The target was a DUF3597 domain-containing protein.

Target sequence: MGILSSIFQKIFPPSHPAVTQSAASGSTSGSSAAPAQPSSAGGSTIAPDAPAASQAIQEVDVENVLDAMPSAQQLNWRTSIVDLMKLLGLDSSLQSRTSLAHELNYSGDTSDSAAMNIWLHRQVMNKVAQNGGKVPADLKD

Starting antibody Fv, with VH and VL each numbered sequentially: VH: EVQLVESGGGLVQPGGSLRLSCAASGFTLSFYVIHWVRQAPGKGLEWVASIFLYNGKTYYADSVKGRFTISADTSKNTAYLQMNSLRAEDTAVYYCARFGEYNYLQLAYWGQGTLVTVSS VL: DIQMTQSPSSLSASVGDRVTITCRASQSIRNSLAWYQQKPGKAPKLLIYSANNLQSGVPSRFSGSRSGTDFTLTISSLQPEDFATYYCQQYYRYPLTFGQGTKVEIK

Structure prediction before any mutation:
Amino acid sequence: MGILSSIFQKIFPPSHPAVTQSAASGSTSGSSAAPAQPSSAGGSTIAPDAPAASQAIQEVDVENVLDAMPSAQQLNWRTSIVDLMKLLGLDSSLQSRTSLAHELNYSGDTSDSAAMNIWLHRQVMNKVAQNGGKVPADLKD
Amino acid sequence: EVQLVESGGGLVQPGGSLRLSCAASGFTLSFYVIHWVRQAPGKGLEWVASIFLYNGKTYYADSVKGRFTISADTSKNTAYLQMNSLRAEDTAVYYCARFGEYNYLQLAYWGQGTLVTVSS
Amino acid sequence: DIQMTQSPSSLSASVGDRVTITCRASQSIRNSLAWYQQKPGKAPKLLIYSANNLQSGVPSRFSGSRSGTDFTLTISSLQPEDFATYYCQQYYRYPLTFGQGTKVEIK
């Protein structure tokens, strides 16, 4: 269980490919409530939370999702990885952030937490954008 | 003891060029964000440019876009602002600044500034 | 772009006075606001970040608050070293923008 996948589970709907693909190795046994990863064409919602088969990953408005969460008024998720993780209800300790840095292949000095935090925030936003999150252009590469 | 020291300011004619330096000590630039902020005489503060050192991503104010280039040389622990096609309205004290621990856009550490005067 | 409108542009006050400076954003910036103090010939100094968080080493007489898009810097009991110009700054989006400044002068 990775910290990045935990972040995706908090931002994306449960049926979104960013969540289902990251959890696929452990969650395919016996679940039949919804069709398997449908590759359905067209613009209609053939399965309510499933992405359309012939389209790219359905975009999630990350800013709207995060701004609607409890404590969004108090936490600066736009520019702080600590506040982003707190907003998502995740452990934001230095130990957890160092683990996330290793997960994402950070090549900097993890004892310089200021440098690490800025990189982590940016990489999380980049990963969210790469996996169907609509992220403001200011917050990603 | 984080320190930022600007240099390279001076008098230059309109249309001229100048390169400012921001020498960093007490920290290694490699994964930081460096900002340039200017202040015209008797006026307020204006953000000019930012650079993310780990990948070179840059942002510019519209007033300088296409004329100014922010860059860095991590082997010298130094950031730069190349200013081309200078105008009278570019006359200002130029500061480099670095964020604090948790946020890369609030400016916790500032240099002393270097004066650029654009005048014929 | 997000405009920051700061008021008043200047004020005169005595040592011991309560001073209030306001800053209004042209659109929502959530809590992404900083306050700076600048003395003549010096670089700005960060006082407040995230609207109401005191920067390390800043005296507790400084405080910040937010009501919607209106932000307030308060100095509860003005000291001689507090005569300076104060700026707000939004860091919600590029371009980063500052208020025009408030000069606090000795009465």

The structures and binding effects described here, however plausible, were computed rather than measured.

The first design combined VH Y32→I, Y59→H and F99→Y, and predicted binding weakened greatly relative to the start. Originally, VH Y32 had hydrogen-bonded to target D112, VH Y59 had bonded to target R122 and the D138 backbone, and VH F99 had rested against target A114 and I118. The variant could not be placed reliably, so the damage could not be traced to any one contact.

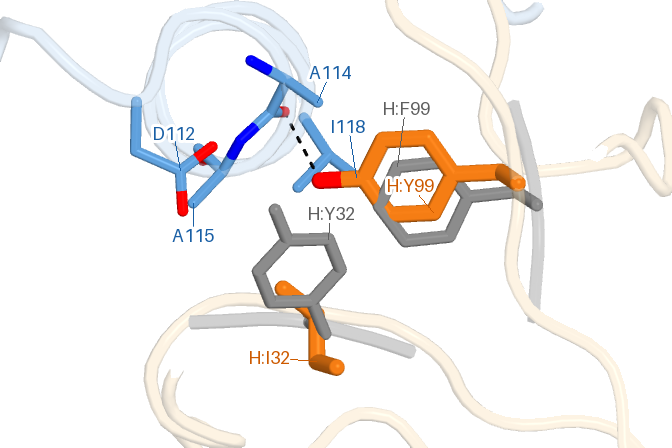
VH Y32→I and F99→Y near target D112, A114, A115 and I118, with old side chains gray, new ones orange and target residues blue. Only one of the repeated predictions is pictured each time, with dashes for its possible hydrogen bonds; a bond that most other predictions lack is treated as absent in the text.

For predicted binding, VH F52→Y, Y59→E and E101→S together were strongly detrimental. No dependable complex emerged. The changes removed the side chains that had hydrogen-bonded to target R122, D138 and S113, and a glutamate at VH 59 may also have been repelled by target D138.

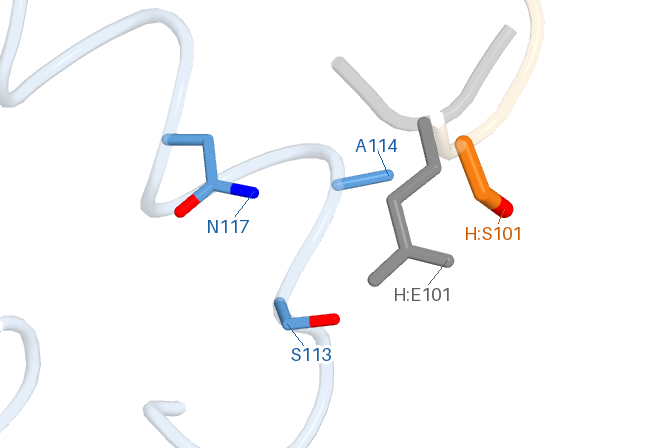
VH E101→S, laid onto the earlier design's pose, beside target S113, A114 and N117.

With VH F52→Y plus VL R30→N and R93→K, the binder was expected to bind about as before, and the start remained the running best. VH Y52 kept a ring against target R122 and added a hydrogen bond to it. The VL changes gave up salt bridges to target D67 and E63, while VL N30 bonded to target Q73. Gains and losses may have cancelled.

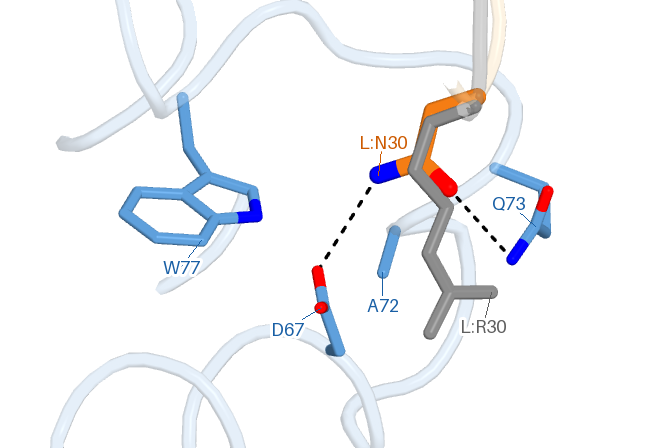
VL R30→N among target D67, A72, Q73 and W77.

Bearing VH F31→Y and N103→S with VL Y91→D, the binder was predicted to bind more strongly and became the running best. The contacts did not explain why. VH Y31 covered the same patch around target Y106 and W119, VH S103 kept the hydrogen bond to target T79 with less packing, and VL 91 only grazed target N76 and T79 in either form.

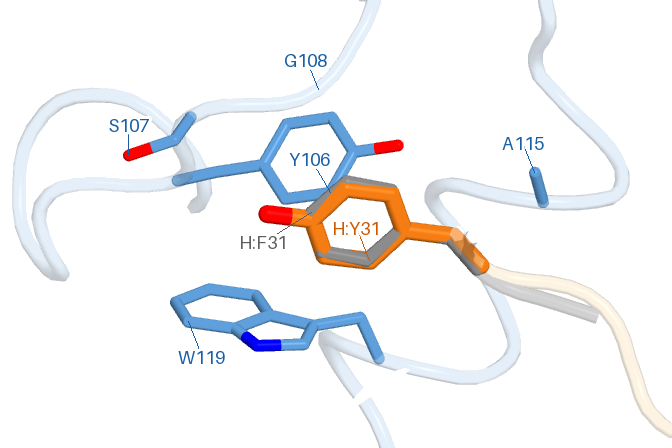
VH F31→Y against target Y106, S107, G108, A115 and W119.

The next changes were VH Y32→D and F52→M with VL S32→N, and modelled binding weakened relative to the running best. At VH 32, a ring that had hydrogen-bonded to target D112 gave way to a negative charge beside it, a likely source of repulsion. VH M52 still reached target R122 but lost the phenylalanine's contact with target I118, and VL N32 touched target N76 without the serine's hydrogen bond.

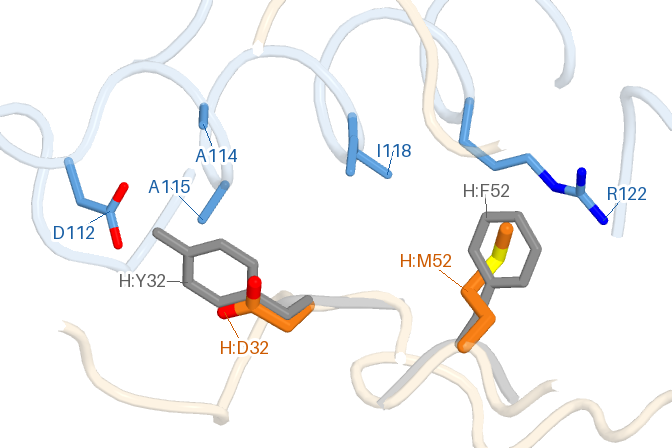
VH Y32→D and F52→M with target D112, A114, A115, I118 and R122.

For computed binding, the combination of VH Y104→Q, VH L105→R and VL Y94→V was detrimental. VH R105 gained a salt bridge to target D138, and the VL V94 backbone bonded to the same residue. However, VH Q104 touched target I118 alone, where the tyrosine had also covered target T79. The new polar contacts perhaps could not make up for the missing ring.

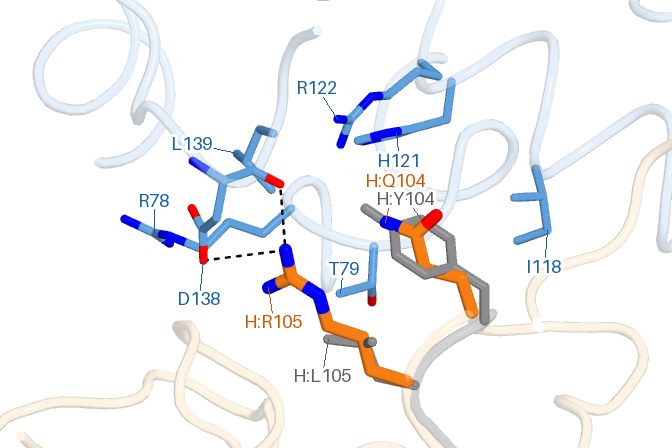
VH Y104→Q and L105→R near target T79, I118, H121 and D138.

Given VH Y54→F plus VL R30→S and N53→T, the binder was predicted to bind about as readily as before, and the changes were not kept. VH F54 lost the hydrogen bonds to target Q123 and D141 but lay against target I118, W119 and R122. VL S30 exchanged the salt bridge with target D67 for a bond to the target A72 backbone. VL 53 made no lasting contact either way.

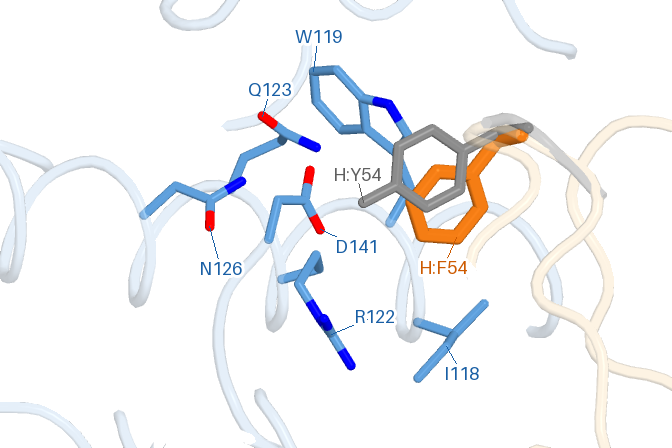
VH Y54→F beside target I118, W119, R122, Q123 and D141.

Carrying VH F52→V, Y102→Q and S103→N, the binder was expected to bind far less strongly. Its position on the target was left uncertain. VH F52 had covered target I118 and R122, while VH Y102 had met target N76 and S80 and hydrogen-bonded to target D83. Losing these rings seemed a likelier cause than restoring the original asparagine.

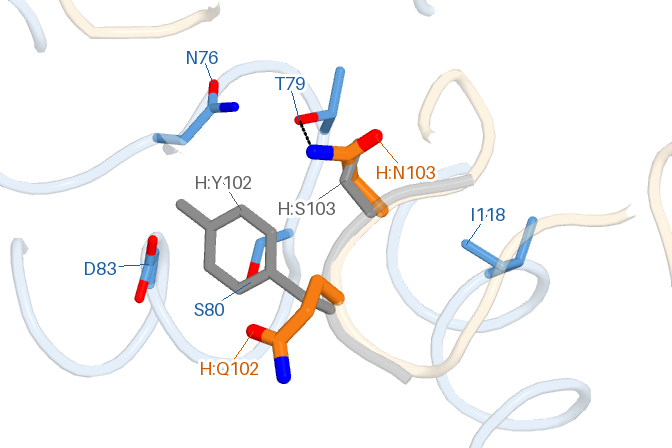
VH Y102→Q and S103→N near target N76, T79, S80 and D83.

After VH F52→E and L105→S with VL Y94→K, predicted binding fell far below the running best. VH E52 formed a salt bridge with target R122 but gave up the packing against it and target I118. VH S105 lost the leucine's hold on target T79, and VL K94 merely brushed target D138. A charge pair was apparently a poor substitute for nonpolar contact here.

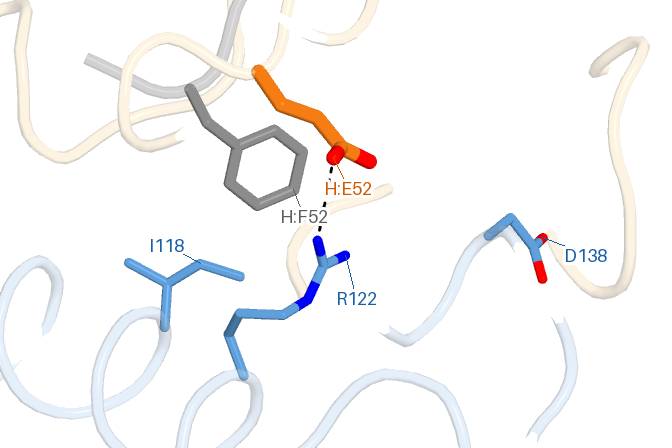
VH F52→E with target I118, R122 and D138.

For modelled binding, VH Q106→L with VL R30→S and Y94→F was beneficial, and this design became the running best. VL F94 settled against target D138 and bonded to it through its backbone, where the tyrosine had made only glancing contact. VL S30 lost the salt bridge to target D67 but stayed against target Q73, whose backbone now paired with that of VL N31. VH 106 had no stable target contact before or after, so any contribution was presumably indirect. No single change could be credited.

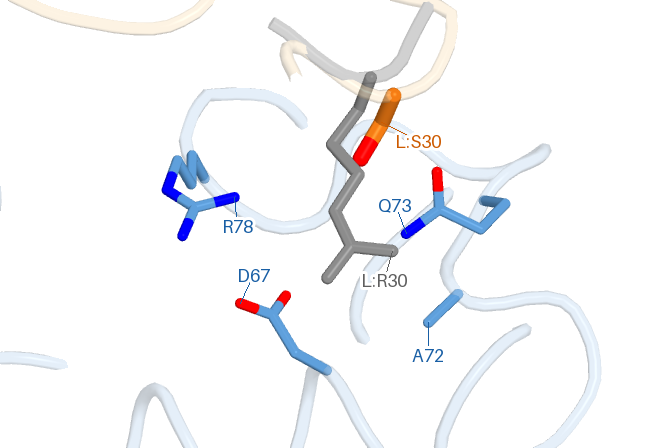
VL R30→S among target D67, A72, Q73 and R78.

With VH Y31→F, N55→G and S103→N, the binder was predicted to bind more readily, and all three changes were carried forward. VH 31 and 103 returned to their starting residues with contacts unaltered, while VH G55 dropped a hydrogen bond to target D141. Elsewhere, VH Y102 reached target N117 and VH Y104 bonded to the target R78 backbone, though VH Y54 lost target R122 and Q123. Glycine may have eased the CDR-H2 turn, but the contacts gave no clear explanation.

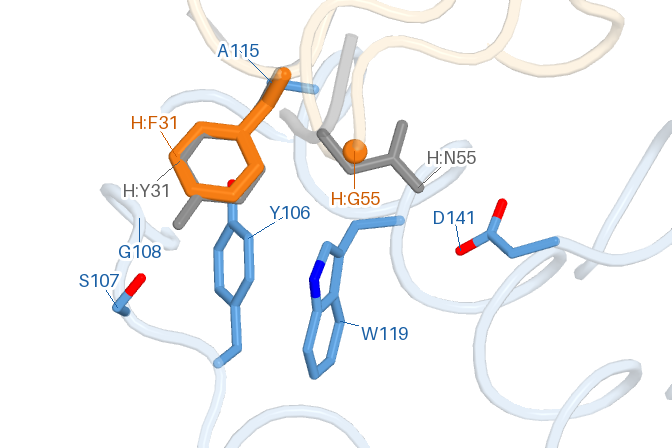
VH Y31→F and N55→G near target Y106, G108, A115, W119 and D141.

Bearing VH F31→L, F52→P and F99→M, the binder was computed to bind much less strongly. No trustworthy arrangement was found. Between them, the phenylalanines had covered target Y106 and the helical face from A114 to R122. The replacements were nonpolar but lacked flat aromatic surfaces, and proline may also have distorted CDR-H2.

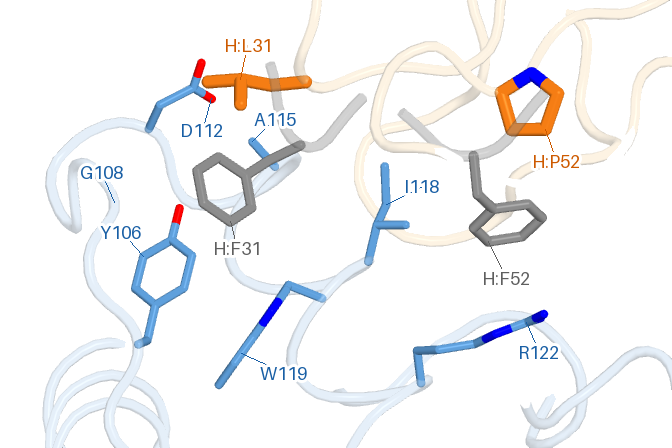
VH F31→L and F52→P against target Y106, A115, I118, W119 and R122.

Another design combined VH Y59→F and Y104→N with VL R93→S, and predicted binding weakened sharply relative to the running best. Without its hydroxyl, VH 59 still touched target D138 but no longer bonded to it or to target R122. VH N104 kept none of the tyrosine's contacts with target R78, T79, I118 and H121, and VL S93 lost the salt bridge to target E63. Any of these losses could have contributed.

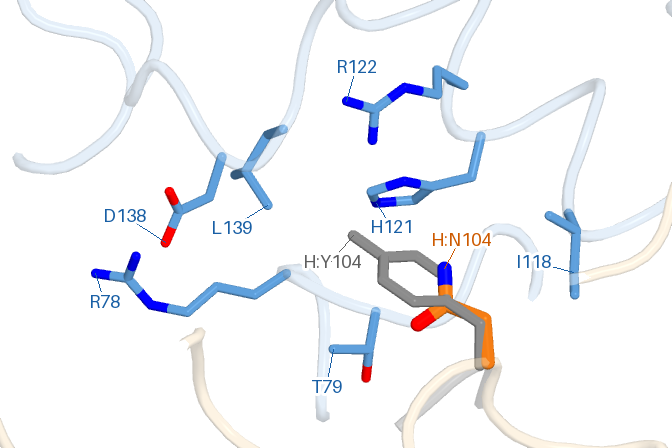
VH Y104→N beside target R78, T79, I118 and H121.

For expected binding, VH G100→R with VL N31→L and R93→T was highly detrimental. VL L31 leaned on target Q74 instead of pairing with the target Q73 backbone. VL T93 traded the salt bridge to target E63 for hydrogen bonds to target R78 and D138. VH R100, like the glycine, only skimmed target A114, but its bulk may have disturbed CDR-H3, since VH E101 lost contact with that alanine.

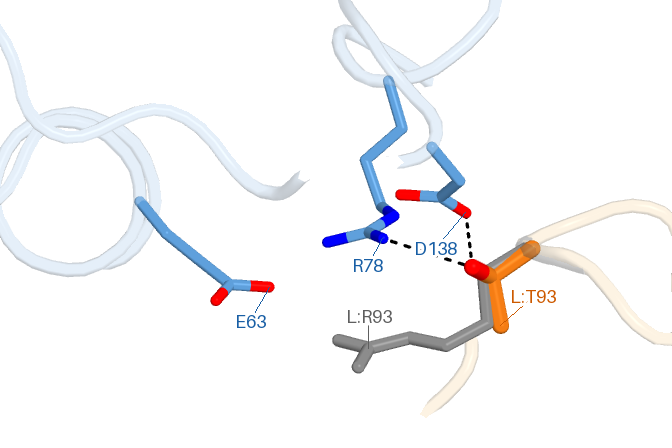
VL R93→T with target E63, R78 and D138.

Given VH S30→R and Y32→W with VL F94→W, the binder was predicted to bind less readily. VH R30 gained a hydrogen bond to target S107, but VH W32 lost the one to target D112, and VL W94 touched target D138 without the backbone bond. VH E101 also let go of target S113 and N117, suggesting that the larger rings had shifted the fit.

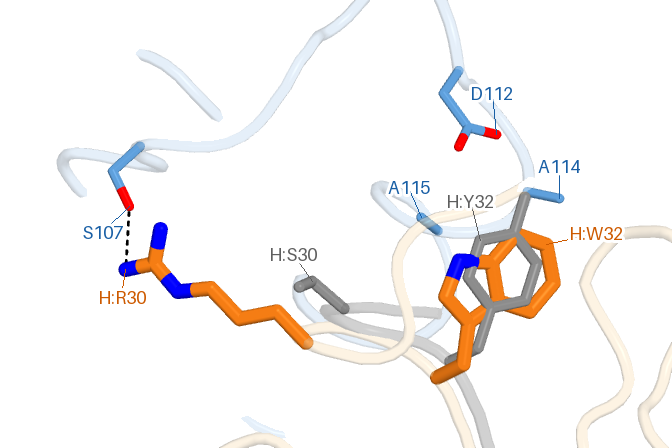
VH Y32→W and S30→R near target S107, D112, A114 and A115.

Carrying VH F99→S and L107→I with VL S30→R, the binder was expected to bind far less strongly. The complex could not be modelled with confidence. VH L107 had made no steady contact with the target, and arginine at VL 30 had been tolerated earlier. Suspicion therefore fell on VH S99, probably too small and polar to replace the ring against target A114 and I118.

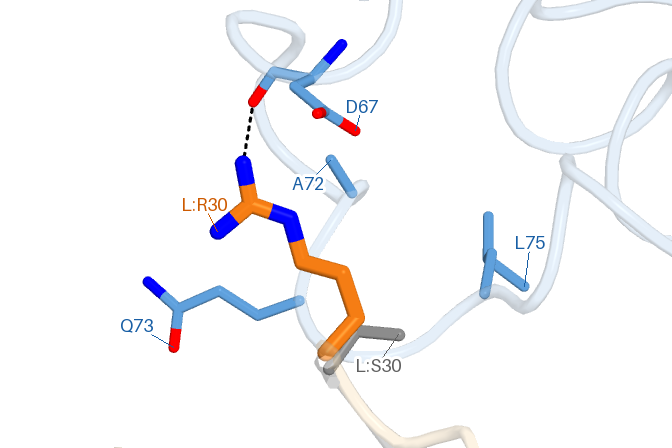
VL S30→R among target D67, A72, Q73 and L75.

The best design overall was the one produced by VH Y31→F, N55→G and S103→N, and its predicted binding was far better than that of the start. Its net changes were VH N55→G and Q106→L, with VL R30→S, Y91→D and Y94→F.

Final sequence: VH: EVQLVESGGGLVQPGGSLRLSCAASGFTLSFYVIHWVRQAPGKGLEWVASIFLYGGKTYYADSVKGRFTISADTSKNTAYLQMNSLRAEDTAVYYCARFGEYNYLLLAYWGQGTLVTVSS VL: DIQMTQSPSSLSASVGDRVTITCRASQSISNSLAWYQQKPGKAPKLLIYSANNLQSGVPSRFSGSRSGTDFTLTISSLQPEDFATYYCQQDYRFPLTFGQGTKVEIK

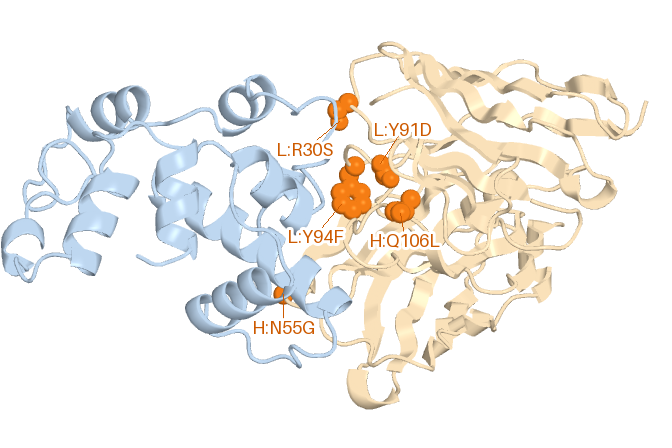
The whole final complex, with the target pale blue, the binder pale orange and side chains that differ from the start as orange spheres.

Because changes always came in groups, the preferences at each position remained inferences. The predictions favored aromatic side chains over the target's A114 to R122 helical face: phenylalanine or tyrosine at VH 31, 52 and 54, phenylalanine at VH 99, and tyrosine at VH 104, spanning target T79 and I118. They also favored tyrosine where its hydroxyl had a partner, at VH 32 for target D112 and at VH 59 for target R122 and D138. VH E101, Y102, N103 and L105 completed the contact around target S113, N117 and T79, with serine also accepted at VH 103.

On VL, the predictions favored a small polar residue at 30 and asparagine at 31 beside target Q73, serine at 32 for target N76, a positive residue at 93 near target E63, and phenylalanine at 94 by target D138. VL Y92, never varied, held target R78, whereas the bonds to target D67 and D141 appeared dispensable. The predictions went against designs that removed the central rings, even in exchange for a salt bridge, put a negative charge next to target D112, or enlarged VH 32 and VL 94 to tryptophan.